A nanobody against a Chloroflexota hydroxymethylglutaryl-CoA reductase

The starting design is a 121-residue nanobody that sits on a loop of its target and reaches the strands beside it. The target is hydroxymethylglutaryl-CoA reductase from Chloroflexota, possibly a single domain of it. Every structure and binding outcome here comes from computation, and none from measurement.

Target sequence: MISVPGFLLRRLYVNGSLKNATGGFEFELRNSLGSGYSQKVWPLKVDGDELQATGSYFIVDGKETAFSEVSPDNTFSLEVNKTITIWIDGVALEPGVHTIEMGFDVPGIGTMRFDFTDEVGDE

Starting nanobody: QLQLVESGGGLVQPGGSLRLSCAASGFTFSYFYMAWVRQPHGKGLEYIATIGFKGSKKWYSDSVKGRFTISRDNAKNTLYLQMNSLKPEDTAMYYCARLNGRSSGIRISYKGQGTQVTVSS

Computed backbone of the complex, before any changes:
Amino acid sequence: MISVPGFLLRRLYVNGSLKNATGGFEFELRNSLGSGYSQKVWPLKVDGDELQATGSYFIVDGKETAFSEVSPDNTFSLEVNKTITIWIDGVALEPGVHTIEMGFDVPGIGTMRFDFTDEVGDE
Amino acid sequence: QLQLVESGGGLVQPGGSLRLSCAASGFTFSYFYMAWVRQPHGKGLEYIATIGFKGSKKWYSDSVKGRFTISRDNAKNTLYLQMNSLKPEDTAMYYCARLNGRSSGIRISYKGQGTQVTVSS
């Protein structure tokens, strides 16, 4: 099993994209690492704690896919240089600095995890 | 239970003023943009004003801009609409609405029972 360093995976995060929206928050990833797919997406951690959200979603080209829909039989695939919006429904972040951890399972590699830190403004 | 309860409607003469209130409960009020929408009899819903989390970002439809003011008090979980220079065309049922979603896909996730505003001489 090959482990990918977290600092390389952190390049997926689009700096400055973490923000609240109404009734939730969002951020962006951009796949600069290569084509791939995942068979499971883990719940986010926010500041070390597993997030309790109503729903968590990928959005690519306007198409929404819930984290819960991703499975070995329904994988989530990404083209290189596609932007993915992550939408978290039911929880907003307090203004200030937050660390978000994301994890996903890739066949043949295993669980890949990374974190990023960014600031959420007042409005 | 999620609730939005409007009050302050009534009968008023043209040129008059009313202040609507909306009491919110059952959810974290400060997580949500809020809106006032109205429905004239026999017509569809019209967005008239929206307000952001802290009350600093506001939007008004052209039909009410300059006459109506939306505001919120997050400590009291209350949304307000100050309506001045009322016209007969403002006659409608007024609803408090909670908005949900990303900026590219905002929708009403809950709407109250409404309060009637009638502007007539």

Residues are numbered sequentially along each chain, without an antibody scheme. Binder Tyr33, Leu99, Asn100 and Gly101 all hydrogen bond with target Thr22, and binder Ile106 rests against it. Binder Tyr31 and Phe32 meet the neighbouring target Gly23. To one side, the binder loop from Phe53 to Lys57 holds the target's terminal Glu123. Elsewhere, binder Arg102 lies against target Ile59 and Trp87 and forms a salt bridge with target Glu26. Each variant is made from the best design so far, called the reference, and compared with it.

The first variant changes phenylalanine 53 to leucine. The ring lies across target Asn20, Ala21, Thr22 and Glu123. With this edit, predicted binding improves, and the variant becomes the reference. Leucine keeps the Asn20 contact and a backbone hydrogen bond to Glu123. Binder Tyr33 now reaches target Ala21 and binder Gly55 bonds to Glu123, though binder Asn100 loses its bond to Thr22. The smaller side chain may let its neighbours settle closer.

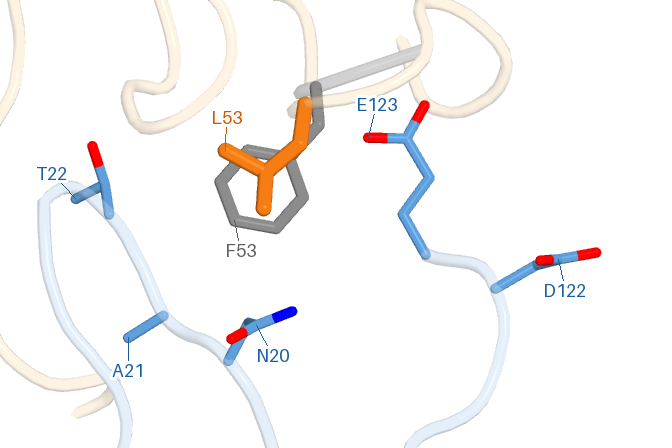
Phenylalanine 53 to leucine, with the old side chain gray, the new one orange, and target Asn20, Ala21, Thr22 and Glu123 blue. The close-ups each come from a single predicted structure, whose polar contacts are dashed; the discussion ignores those that don't recur across predictions.

Next come phenylalanine 32 to threonine and serine 103 to lysine. The phenylalanine covers target Gly23, and the serine bonds to target Glu26 through both backbone and side chain. This variant is predicted to engage the target far less strongly than the reference. It has no reliable modelled placement, so the lost ring and the lost hydroxyl are both possible causes.

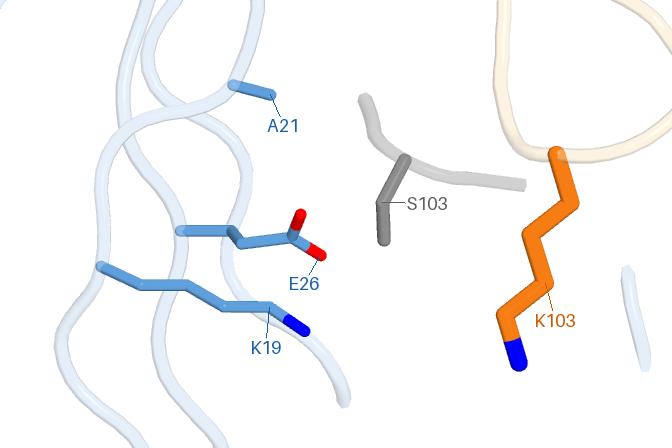
Serine 103 to lysine, laid onto the reference pose near target Lys19, Ala21 and Glu26.

Asparagine 100 to threonine is paired with glycine 101 to serine. The asparagine bonds to target Asp89, and the glycine pairs backbone to backbone with target Thr22. The complex is expected to form far less readily. No dependable structure emerges, but a side chain at position 101 may obstruct the close backbone approach that glycine allows.

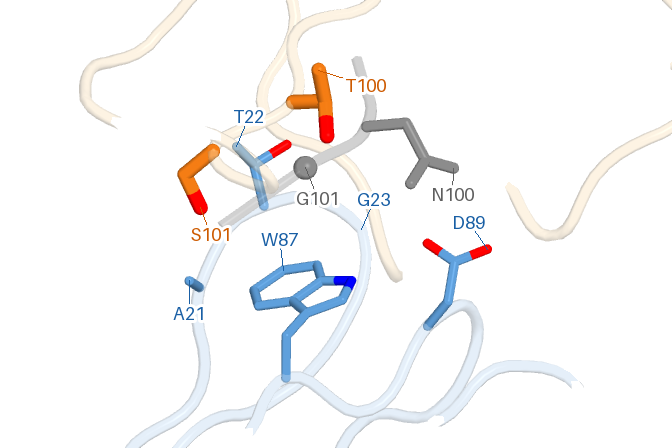
Asparagine 100 to threonine and glycine 101 to serine, near target Thr22, Gly23, Trp87 and Asp89.

Leucine 99 to threonine alters a residue that bonds to target Thr22 through its backbone. Following this edit, the nanobody is predicted to bind far more weakly, and its position becomes uncertain. The contacts do not explain this, since threonine offers the same backbone groups. Leucine may support the shape of the binder's own loop.

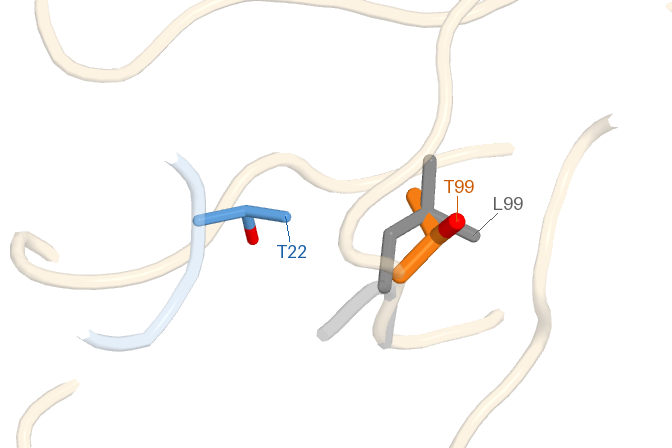
Leucine 99 to threonine, laid onto the reference pose beside target Thr22.

Another variant combines glycine 52 to arginine with glycine 105 to asparagine. The first glycine grazes target Glu123, and the second has no lasting target contact. Computed binding goes up, and both edits enter the reference. Neither new residue adds a firm contact in this model, although binder Asn100 regains its bond to the target Thr22 backbone. Arginine may suit the acidic end of the target, or replacing glycines may stiffen the loops, but neither edit can be credited alone.

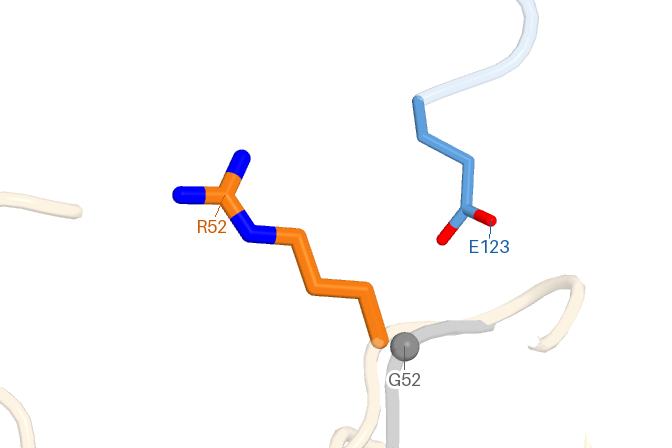
Glycine 52 to arginine, beside target Glu123.

Serine 103 to tyrosine replaces the residue that bonds twice to target Glu26. In prediction, this variant performs far worse than the reference. Tyrosine lies against target Lys19 and Ala21 and bonds to the Asn20 backbone, while binder Arg102 takes up a salt bridge with Glu26. Both serine bonds disappear, as does the bond from binder Asn100 to target Thr22. The new contacts apparently cannot replace a small, well-placed hydroxyl facing a carboxylate.

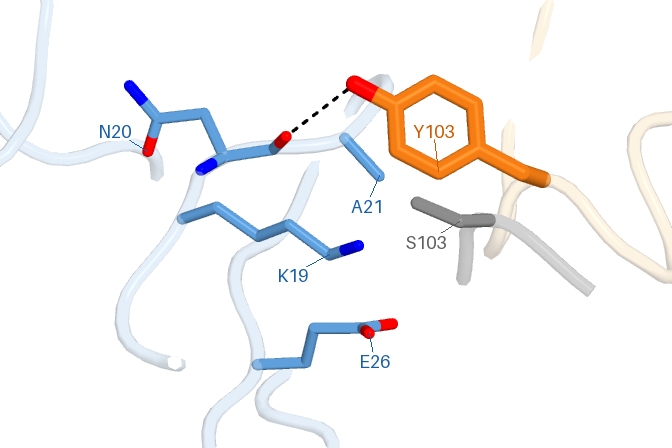
Serine 103 to tyrosine, among target Lys19, Asn20, Ala21 and Glu26.

Leucine 53 to threonine comes with arginine 102 to tryptophan. The leucine side chain touches target Asn20, and the arginine lies along target Ile59 and Trp87. With these edits, binding is expected to be severely compromised. The model gives no trustworthy arrangement. Threonine may be too short, or a rigid indole may fit poorly where a flexible arginine lies.

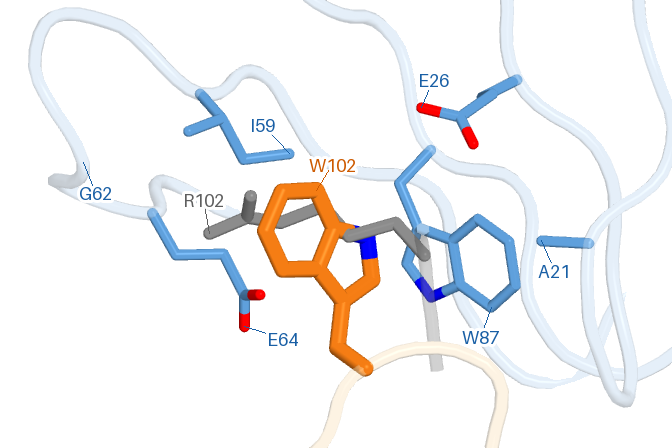
Arginine 102 to tryptophan, laid onto the reference pose near target Glu26, Ile59, Glu64 and Trp87.

Arginine 52 to lysine and glycine 101 to tyrosine alter a glancing contact with target Glu123 and a backbone partner of target Thr22. Modelled engagement is far weaker than for the reference, with no clear docking position. Because lysine keeps the charge, the bulky ring is the likelier cause, though the pair leaves this unproven.

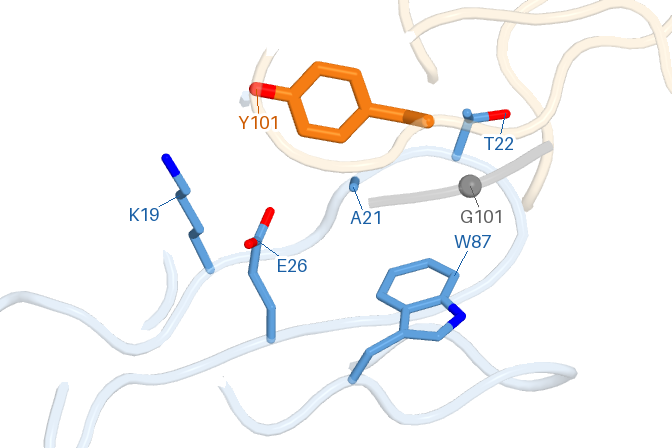
Glycine 101 to tyrosine, laid onto the reference pose near target Ala21, Thr22, Glu26 and Trp87.

Glycine 101 to tyrosine is then joined by arginine 102 to tyrosine, at the positions meeting target Thr22, Ile59 and Trp87. The complex is predicted to form far less readily, and its contacts cannot be read reliably. Two adjacent rings may be too much for a loop that runs so close to the target.

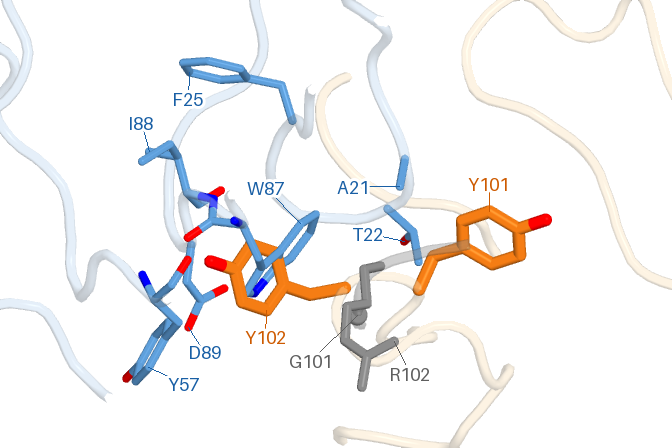
Glycine 101 and arginine 102 each to tyrosine, laid onto the reference pose near target Thr22, Tyr57, Trp87 and Asp89.

Asparagine 100 to leucine replaces an amide that bonds to target Asp89 and the Thr22 backbone. Following this edit, the nanobody is predicted to bind about as strongly as before, and the reference stays. Leucine gives up both bonds and rests on target Gly23. The packing may offset the loss, or those bonds may add little over bonds to water.

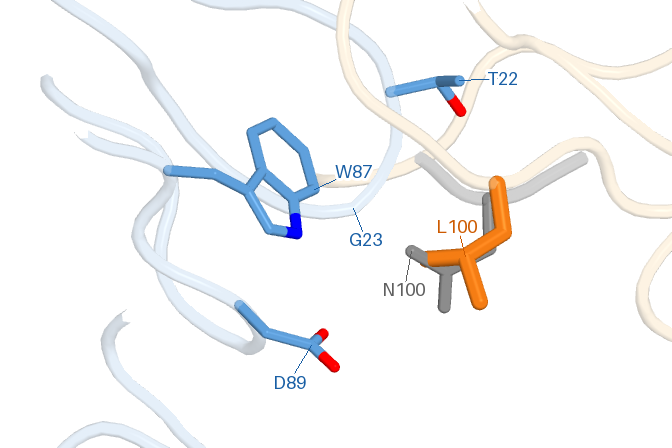
Asparagine 100 to leucine, near target Thr22, Gly23, Trp87 and Asp89.

Arginine 52 to lysine now accompanies serine 103 to methionine. The arginine brushes target Glu123, and the serine holds target Glu26. Computed binding goes down. Lysine makes the same faint contact, while methionine touches target Ala21 and forms neither Glu26 bond. That loss is the more plausible cause, consistent with the tyrosine result at this position.

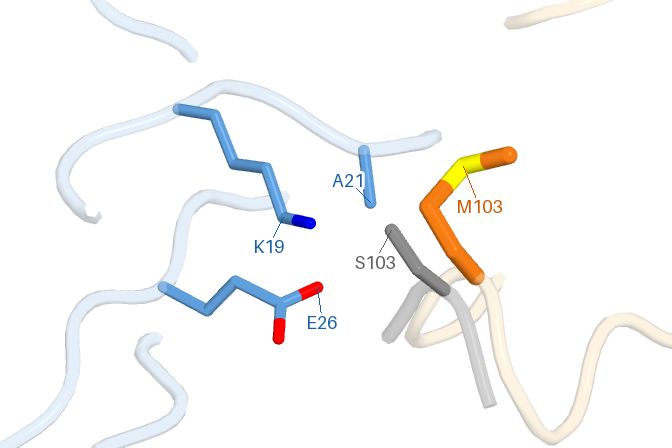
Serine 103 to methionine, near target Lys19, Ala21 and Glu26.

Leucine 53 to phenylalanine restores the starting residue where leucine touches target Asn20 and bonds through its backbone to Glu123. This variant is predicted to perform far worse than the reference. The ring again spreads over target Ala21 and Thr22, and binder Lys54 trades contact with target Pro95 for a salt bridge to Asp122. Binder Tyr33 loses target Ala21, and binder Ser103 loses its side-chain bond to target Glu26. The ring seems to gain its contacts at its neighbours' expense.

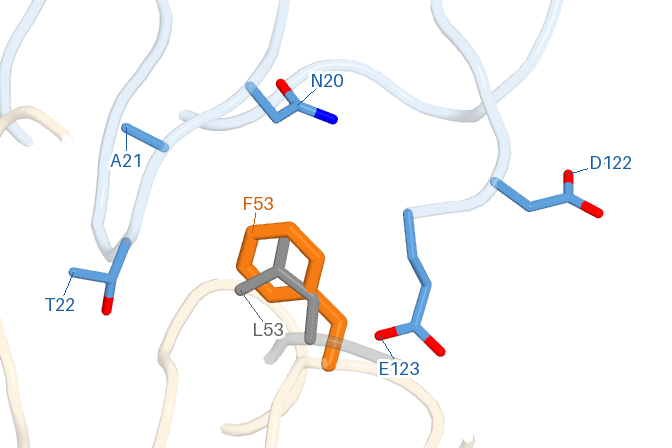
Leucine 53 to phenylalanine, near target Asn20, Ala21, Thr22, Asp122 and Glu123.

Glycine 101 to tyrosine is next combined with arginine 102 to leucine. The glycine bonds to target Thr22, and the arginine leans on target Ile59 and Trp87. Predicted binding is badly compromised, with no settled placement. Every variant replacing Gly101 has fared this way, which suggests a need for glycine, although each also carries a second edit.

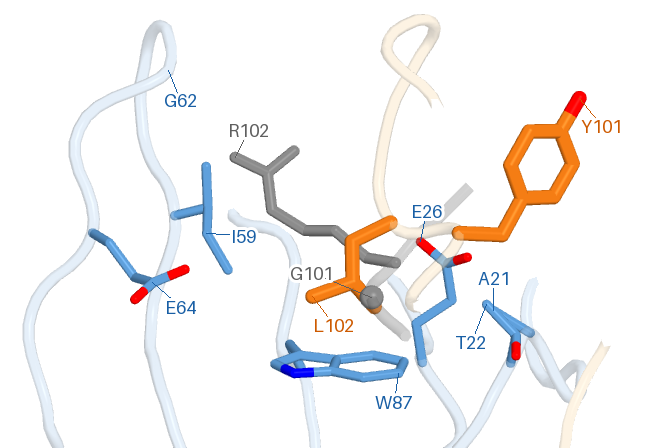
Glycine 101 to tyrosine and arginine 102 to leucine, laid onto the reference pose near target Thr22, Ile59 and Trp87.

Leucine 99 to asparagine and serine 103 to lysine change hydrogen-bond partners of target Thr22 and Glu26, respectively. The variant is expected to engage far less strongly than the reference, and its bound geometry is unresolved. Single edits have already shown both positions to be sensitive, so either could be responsible.

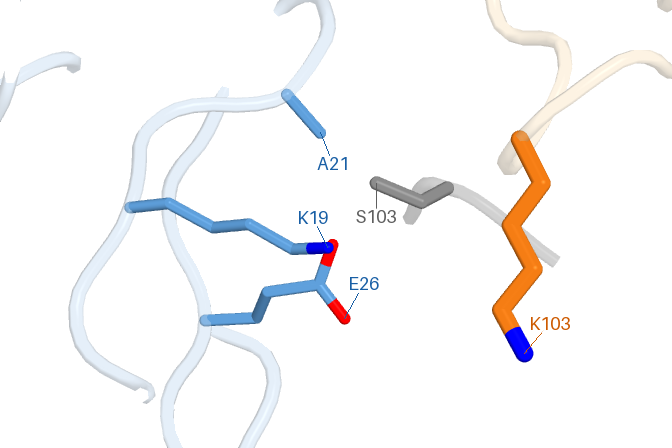
Serine 103 to lysine, overlaid on the reference pose beside target Lys19, Ala21 and Glu26.

Phenylalanine 32 to tyrosine comes with asparagine 100 to glycine. The ring covers target Gly23, and the amide bonds to target Thr22 and Asp89. The complex is predicted to form about as readily, and neither edit is kept. Tyrosine preserves the Gly23 contact, while glycine only skims Thr22. The asparagine's bonds again look dispensable, unless the tyrosine compensates for them.

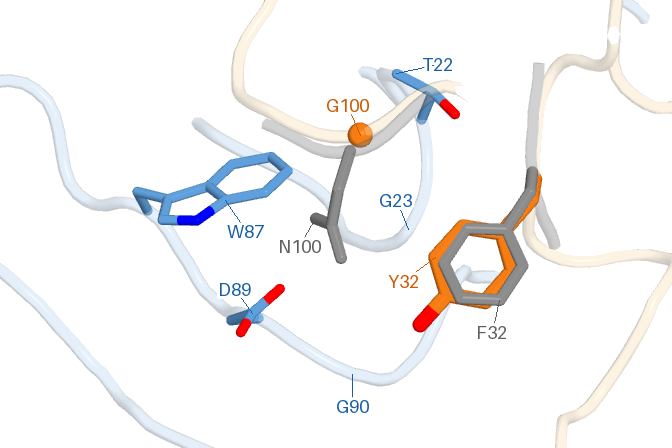
Phenylalanine 32 to tyrosine and asparagine 100 to glycine, near target Thr22, Gly23 and Asp89.

Arginine 52 to tyrosine is paired with isoleucine 106 to asparagine. The arginine just reaches target Glu123, and the isoleucine presses against target Thr22. Computed binding drops sharply. Tyrosine stays marginal to the interface, and asparagine keeps little of the Thr22 contact. Lost hydrophobic packing, lost positive charge near the acidic terminus, or both may account for it.

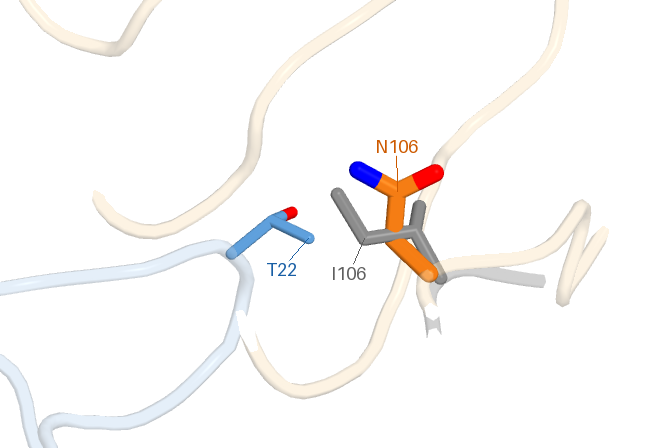
Isoleucine 106 to asparagine, beside target Thr22.

Tyrosine 33 to tryptophan comes with asparagine 100 to histidine. The tyrosine rests on target Ala21 and Thr22, and the asparagine bonds to target Thr22 and Asp89. This variant performs better in prediction and becomes the reference. Tryptophan keeps the tyrosine's contacts and adds a hydrogen bond to the Ala21 backbone. Histidine loses the Thr22 bond but keeps Asp89 and lies against target Gly23. Each ring combines packing with a hydrogen-bond donor, which may suit this exposed loop, though their contributions are not separated.

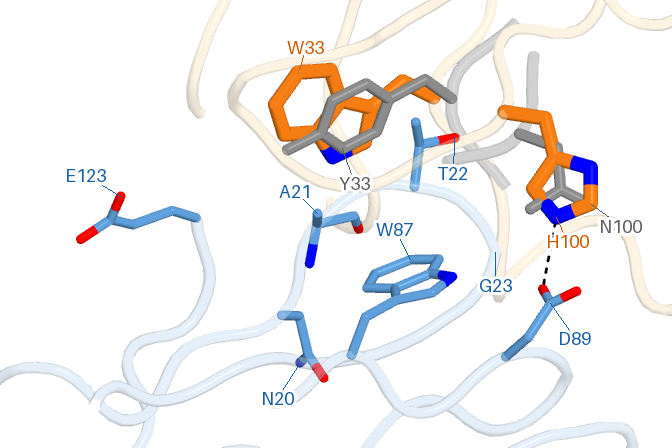
Tyrosine 33 to tryptophan and asparagine 100 to histidine, near target Ala21, Thr22, Gly23 and Asp89.

Tryptophan 33 to tyrosine and histidine 100 to glycine replace the rings that bond to target Ala21 and Asp89. Following these edits, the nanobody is predicted to bind more weakly. Tyrosine retains the packing without the Ala21 bond, and glycine leaves Gly23 and Asp89 for a faint touch on Thr22. This supports the value of the two rings as a pair.

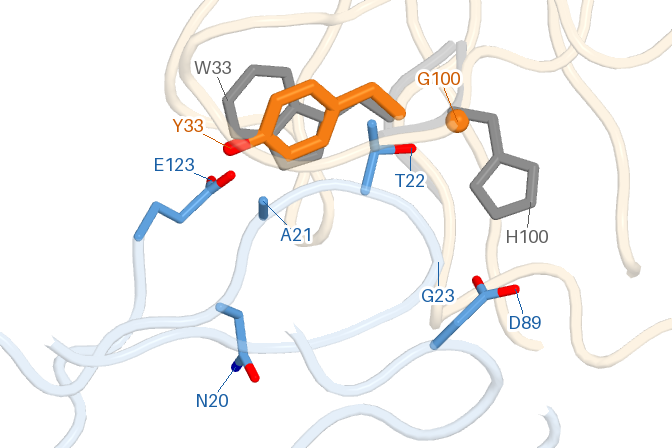
Tryptophan 33 to tyrosine and histidine 100 to glycine, near target Ala21, Thr22, Gly23 and Asp89.

The best design overall carries Trp33, Arg52, Leu53, His100 and Asn105. Its predicted binding is far better than that of the starting design, and its interface is modelled with confidence.

Final nanobody: QLQLVESGGGLVQPGGSLRLSCAASGFTFSYFWMAWVRQPHGKGLEYIATIRLKGSKKWYSDSVKGRFTISRDNAKNTLYLQMNSLKPEDTAMYYCARLHGRSSNIRISYKGQGTQVTVSS

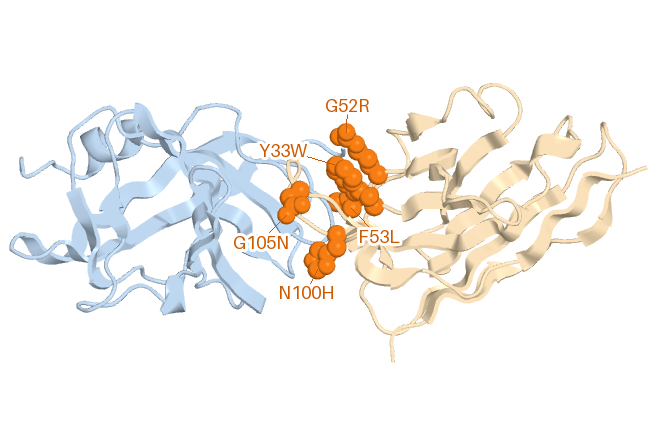
The final complex, with the target pale blue, the binder pale orange and the side chains that differ from the start as orange spheres.

The predictions favor a binder that closely wraps the target loop from Asn20 to Gly23. Backbone bonds from binder positions 33, 99 and 101 hold target Thr22, and one from position 31 holds Gly23. Around them, the favored binder residues are leucine at 99, glycine at 101, an aromatic ring at 32, hydrophobic isoleucine at 106, and tryptophan at 33 together with histidine at 100, although position 100 tolerates some variety. Position 53 does better with leucine than with phenylalanine.

At the edges, the predictions favor partners for the target's acidic residues. Binder Ser103 supplies a small hydroxyl to target Glu26. In the final model, binder Arg52 forms a salt bridge with target Glu123, and binder Arg102 forms one with target Glu64 while lying across Ile59 and Trp87. Single edits argue against phenylalanine at 53, threonine at 99 and tyrosine at 103. Paired edits argue, less decisively, against long side chains at 103, adding a side chain at 101, replacing either arginine, and putting small polar residues at 32 or 106.